Designing a nanobody against an S1 domain of RRP5

This site asks a binder to cover exposed aromatic and aliphatic side chains while accommodating the lysines, arginines and glutamates around them. Burying the first group is usually favorable, but burying a charge without a partner is costly. The surface is built mostly from the strands and loops of an S1 motif domain of the rRNA biogenesis protein RRP5 from Arabidopsis thaliana.

The target sequence: GDMISGRIRRVEPFGLFIDIDQTGMVGLCHISQLSDDRMENVQARYKAGESVRAKILKLDEEKKRISLGMK

The starting nanobody: DVQLVESGGGLVQAGGSLRLSCAASGFTISDYLVYWGRQAPGKGREWVSDIQSDDGKTYYASSVKGRFTISRDNAKNTLYLQMNNLKPEDTALYYCVKVDYTAYSPSTVWGQGTQVTVSS

In silico complex, binder last:
């Protein structure tokens, strides 16, 4: 669960793809893990290019997946 | 080839029920985030529901919670959406999306969708 900083690469209906600073890697922050009171309308709340901080929830080395949380 | 084929849409009266299916081929549906989305005429795309690949937890948009139920049949490689107590505002093209969120090359594959029309 380390904290990271990053930039929103893409805003999707299901969550955010986040470019993780200094890594060249992309993580997913699923809509259920956003700090927003509403779990819908992600596209109204976030913009690509916006800087964010997130917690690493899971690292899946085998599938090369990074799950992020912003709560 | 990776494909997602939706079916089960149609015309239904308000208060009615439909069950949508999303048949996956070319990949194992339980290995990826696969979600149901919808798009009403003149509106943007909306996330509806998904099942997490790692723990099987289900999530729903607030507009459908308590009325829609997502499920997955791994033996048939198929995702389902049971829609109960349908309302005219549920009218939309319903589609499923495979999300491959590898850290280096995230991508999505879209189904063509199945139309759901709810009459008042």

Numbering runs sequentially along each chain and follows no antibody scheme. All structures and outcomes here come from computational prediction, and none is measured. Each round alters the best nanobody so far, called the incumbent.

Round one makes p.Tyr101Lys in CDR3, where the tyrosine lies against target Phe17, Leu28 and Arg65. The substitution is predicted to weaken binding and is dropped. Lysine still reaches Leu28 and Arg65 and hydrogen bonds to target Ser67, but it leaves Phe17, and binder Ala103 loses target Met25. The new polar bond probably cannot repay the lost ring contact.

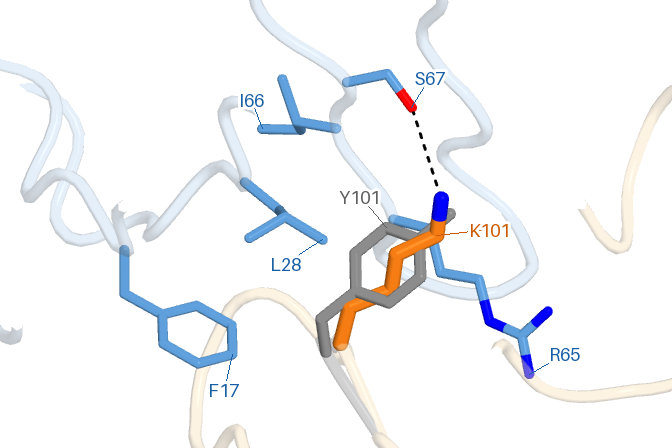
The p.Tyr101Lys site with target Phe17, Leu28, Arg65 and Ser67, showing the old side chain in gray, the new in orange and the target's residues in blue. In every panel, a dashed line is a polar contact in that particular model; a bond that most other predictions lack is treated as absent in the text.

Round two tries p.Thr102Asp at a CDR3 threonine that only grazes target Val26, Lys63, Lys64 and Arg65. The modelled interaction gets stronger, making this the incumbent. Aspartate merely brushes the two lysines, so direct contacts do not explain the gain, though a negative charge plausibly suits this basic stretch.

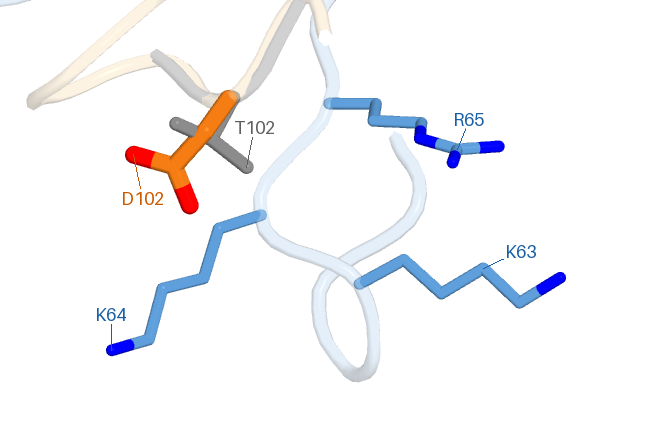
Substitution p.Thr102Asp beside target Lys63, Lys64 and Arg65.

In round three, p.Ala103Leu enlarges a CDR3 residue that touches target Met25 and Ile66 and forms backbone-to-backbone hydrogen bonds with target Val26 and Lys64. The calculation disfavors it, so alanine stays. Leucine keeps those bonds and adds packing with Lys64 and Arg65 of the target, while binder Tyr104 loses Lys64. In this background, the bulk may come at its neighbor's expense.

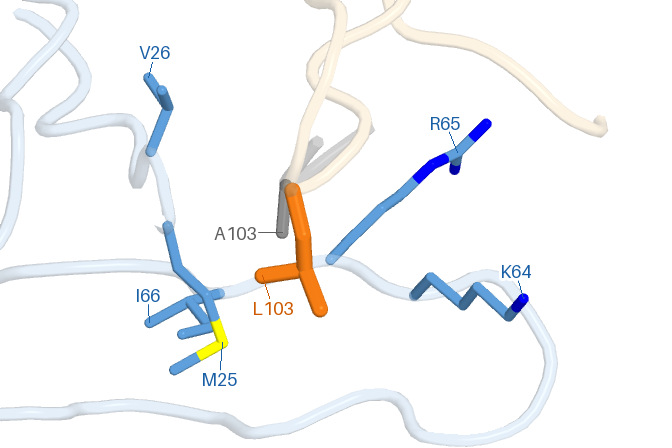
Substitution p.Ala103Leu with target Met25, Val26, Lys64, Arg65 and Ile66.

Round four moves to CDR1 with p.Tyr32Trp, where the tyrosine makes glancing contact with target Arg65. This is expected to reduce affinity and is not kept. Tryptophan actually rests more fully against Arg65, so the contacts leave the result unexplained.

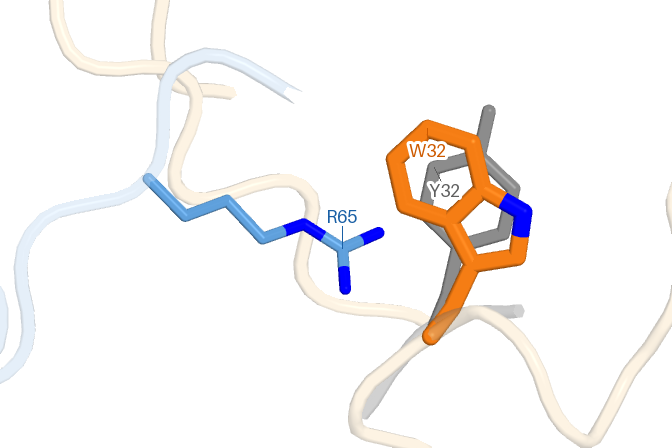
Substitution p.Tyr32Trp next to target Arg65.

Round five introduces p.Pro106Tyr at a CDR3 proline that sits on target Phe17 and Val26. It is predicted to strengthen binding and is carried forward. Tyrosine gives up Val26 but spans target Arg10, Glu12 and Phe17, hydrogen bonding to Glu12. Elsewhere, binder Gln52 and Asp102 settle against target His30 and Lys64 respectively, and binder Tyr101 gains a backbone hydrogen bond to target Arg65, although binder Ala103 loses target Ile66. A ring with a polar tip seems well matched to this partly aromatic, partly charged patch.

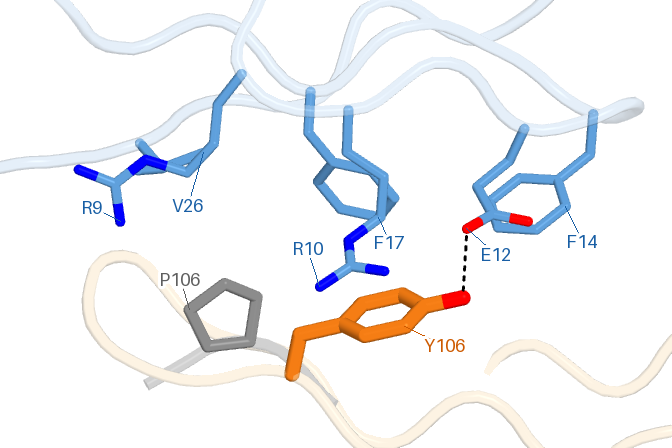
Substitution p.Pro106Tyr with target Arg10, Glu12, Phe17 and Val26.

Round six makes p.Thr108Ser at a CDR3 position with no persistent target contact. Predicted binding is essentially unchanged, and the incumbent stands. Serine makes no lasting contact either, so the missing methyl group presumably matters little.

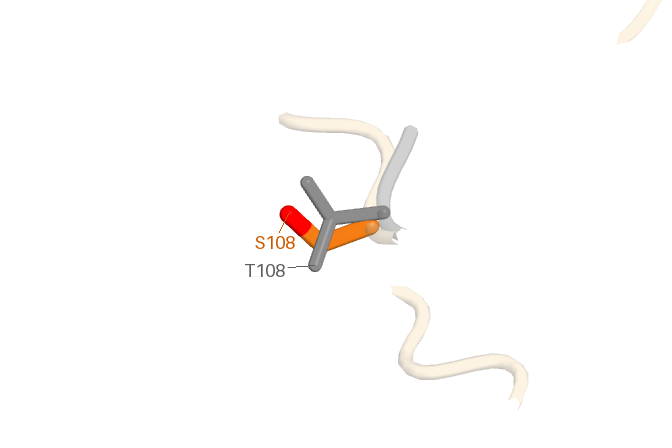
Substitution p.Thr108Ser, with no target residue near enough to draw.

In round seven, p.Tyr106Arg replaces the ring that bridges target Arg10, Glu12 and Phe17. The modelled interaction gets much weaker, and tyrosine is retained. Arginine finds no stable partner. Binder Val99 picks up Phe17, but binder Ala103 loses its backbone bond to target Val26, and binder Tyr104 leaves target Met25. Removing the ring and bringing a positive charge near Arg10 may unsettle the loop.

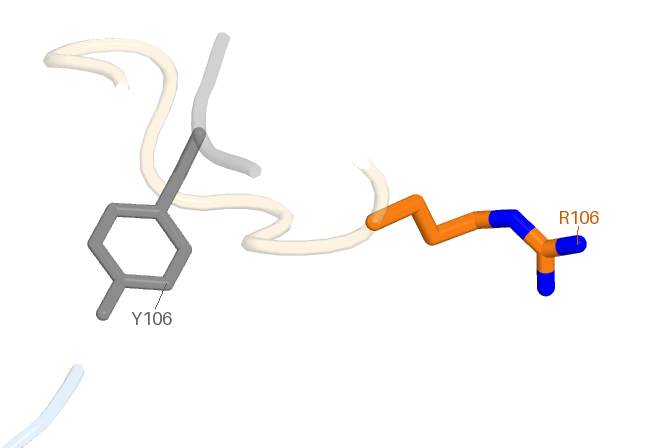
Substitution p.Tyr106Arg, with the old binder laid onto the new pose and no target residue near enough to draw.

Round eight tests p.Tyr106Val against the same tyrosine and its hold on target Arg10, Glu12 and Phe17. The change is predicted to be harmful and is discarded. Valine keeps only Phe17, which suggests that a short hydrophobic group cannot replace tyrosine's reach and hydroxyl.

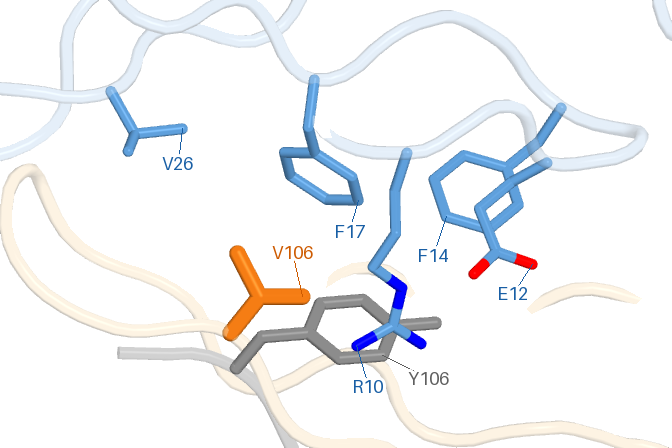
Substitution p.Tyr106Val with target Arg10, Glu12 and Phe17.

Round nine combines p.Thr58Lys and p.Tyr59Leu in CDR2 with p.Thr108Ser in CDR3. Of the old residues, only the tyrosine consistently engages the target, at His30 and Ser32. Together they are expected to enhance affinity, and all three enter the incumbent. Leucine only skims those two residues, and the new lysine and serine have no regular target partner. Target His30 gains packing from binder framework Trp47 while losing it from binder Asp50 and Gln52, and binder Asp31 loses its backbone hydrogen bond to target Arg65. Repacking around His30 might contribute, but no single substitution can be credited, and p.Thr108Ser alone made no evident difference.

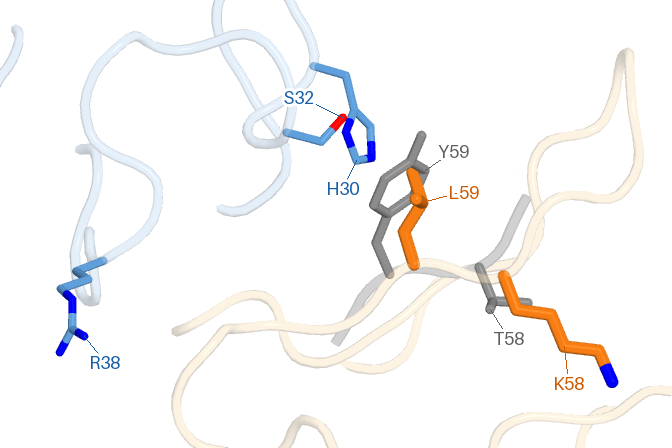
Substitutions p.Tyr59Leu and p.Thr58Lys with target His30, Ser32 and Arg38.

Round ten brings p.Tyr35Glu to CDR1, where the tyrosine leans on target Phe14. Binding is predicted to weaken, so the incumbent holds. Glutamate still meets Phe14, but binder Leu33 no longer does. A carboxylate is probably a poor cover for this nonpolar ring.

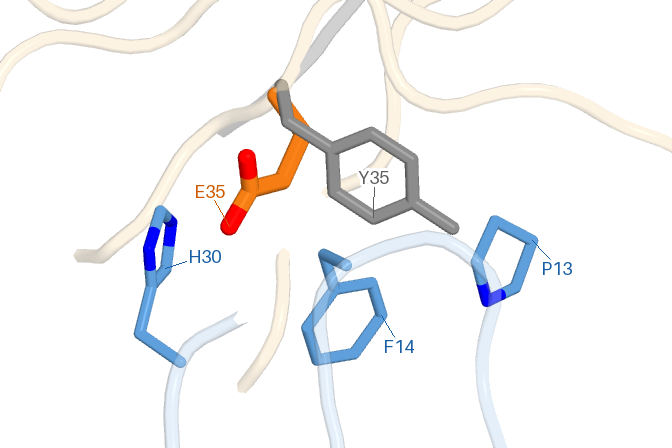
Substitution p.Tyr35Glu with target Pro13, Phe14 and His30.

Round eleven makes p.Ala103Glu, at an alanine now touching target Met25 and bonded to the backbone of target Val26 and Lys64. The calculation strongly disfavors it, and it is set aside. Glutamate preserves those contacts and presses against Lys64, but binder Tyr104 loses that lysine and binder Tyr106 loses its hydrogen bond to target Glu12. The longer, charged side chain appears to disturb the seating of CDR3.

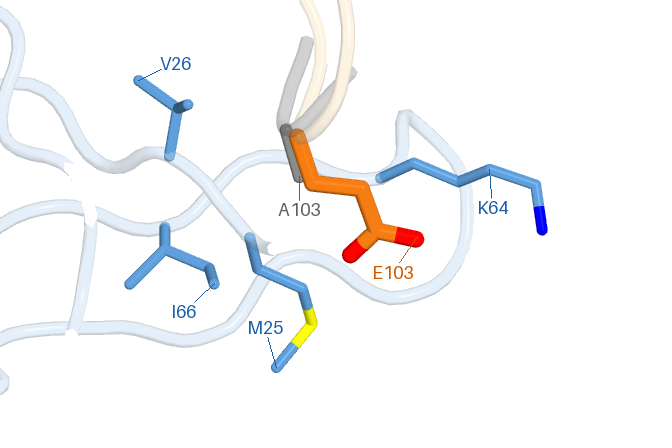
Substitution p.Ala103Glu with target Met25, Val26, Lys64 and Ile66.

In round twelve, p.Leu33Phe changes a CDR1 residue in contact with target Phe14. It is predicted to be helpful and joins the incumbent. Phenylalanine has the same partner, while binder Tyr104 loses contact with target Lys64. With no new partner to explain the gain, a better fit of ring against ring is a reasonable guess.

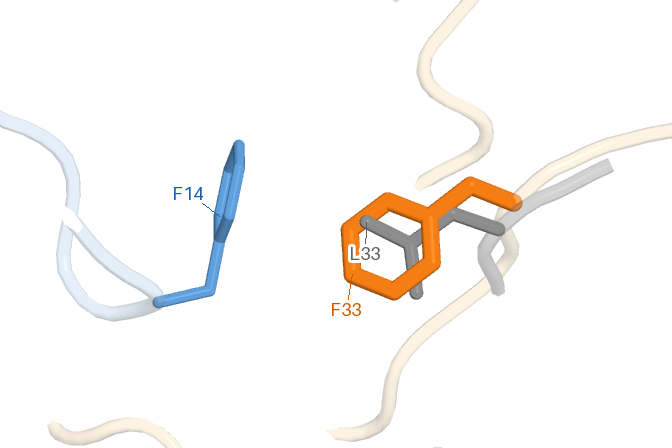
Substitution p.Leu33Phe beside target Phe14.

Round thirteen applies p.Asp50Gly to the CDR2 aspartate that hydrogen bonds to target His30. Affinity is expected to fall sharply, so aspartate remains. Glycine has no sustained contact, and the easing of a like-charge approach between binder Glu46 and target Glu40 does not compensate. The His30 bond is probably important, though glycine may also loosen the local backbone.

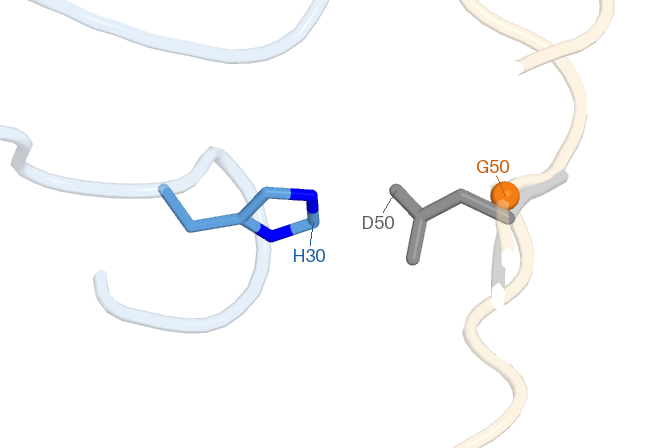
Substitution p.Asp50Gly beside target His30.

Round fourteen repeats p.Ala103Glu with binder Phe33 now present, the alanine still holding target Met25, Val26 and Lys64. The modelled interaction gets weaker, and the incumbent is unchanged. This time glutamate trades all those contacts for a backbone hydrogen bond to target Arg9. Binder Asp100 gains a salt bridge to target Arg65, but binder Asp102 and Tyr104 lose Lys64 and Met25 respectively. Again, glutamate seems to shift the loop.

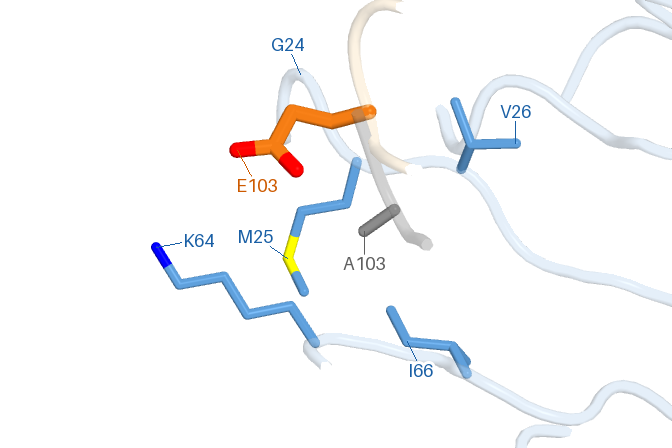
Substitution p.Ala103Glu with target Gly24, Met25, Val26 and Lys64.

Round fifteen tries p.Tyr101Trp, where the tyrosine contacts target Phe17, Leu28 and Arg65 and has a backbone hydrogen bond to that arginine. It is predicted to be harmless but no clear gain, and is not adopted. Tryptophan keeps all these contacts, binder Ser62 hydrogen bonds to target Glu40, and binder Tyr104 regains target Lys64. Taken with the lysine result, this suggests that an aromatic face is what counts here.

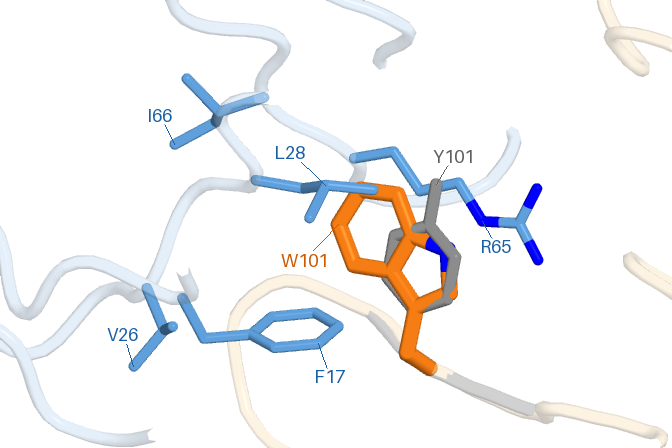
Substitution p.Tyr101Trp with target Phe17, Leu28 and Arg65.

Round sixteen revisits p.Ala103Leu, with the alanine against target Met25 and paired to the backbone of target Val26 and Lys64. The calculation is about indifferent, so alanine is kept. Leucine retains these interactions and adds packing with target Lys64, Arg65 and Ile66. Binder Tyr104 now has no Lys64 contact to lose, which may be why the penalty of round three does not recur.

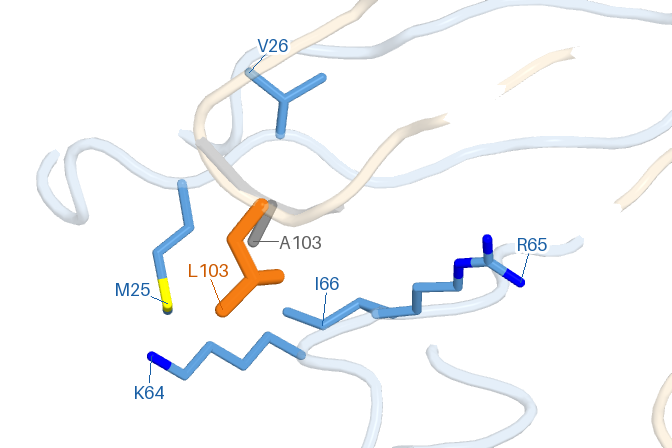
Substitution p.Ala103Leu among target Met25, Val26, Lys64, Arg65 and Ile66.

The best design overall is the incumbent from round twelve, carrying p.Leu33Phe, p.Thr58Lys, p.Tyr59Leu, p.Thr102Asp, p.Pro106Tyr and p.Thr108Ser. It is predicted to bind far better than the starting nanobody, and its interface is modelled with confidence.

Its sequence: DVQLVESGGGLVQAGGSLRLSCAASGFTISDYFVYWGRQAPGKGREWVSDIQSDDGKKLYASSVKGRFTISRDNAKNTLYLQMNNLKPEDTALYYCVKVDYDAYSYSSVWGQGTQVTVSS

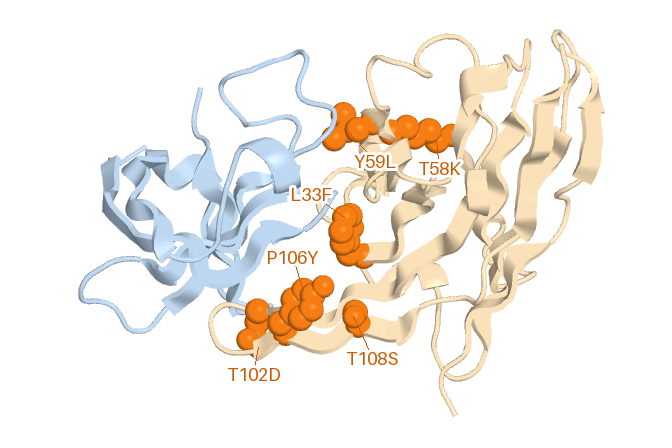
The whole final complex, with the target pale blue, the binder pale orange and the side chains that differ from the start as orange spheres.

The predictions favor a binder that meets this target's rings with rings of its own. Binder Phe33, Tyr35 and Trp47, helped by Val99, gather around target Phe14. Tyrosine or tryptophan at binder position 101 covers target Phe17, Leu28 and Arg65, and tyrosine at 106 extends from Phe17 to target Arg10 and Glu12. Among the polar contacts, the predictions favor binder Asp50 for target His30 and binder Asp102 beside target Lys64, while the salt bridge from binder Asp54 to target Lys58 is present but untested. Alanine suffices at binder position 103, whose backbone pairs with target Val26 and Lys64, and leucine there is at best neutral. The binder residues to avoid, by these calculations, are glutamate at 35 or 103, lysine at 101, arginine or valine at 106, tryptophan at 32 and glycine at 50.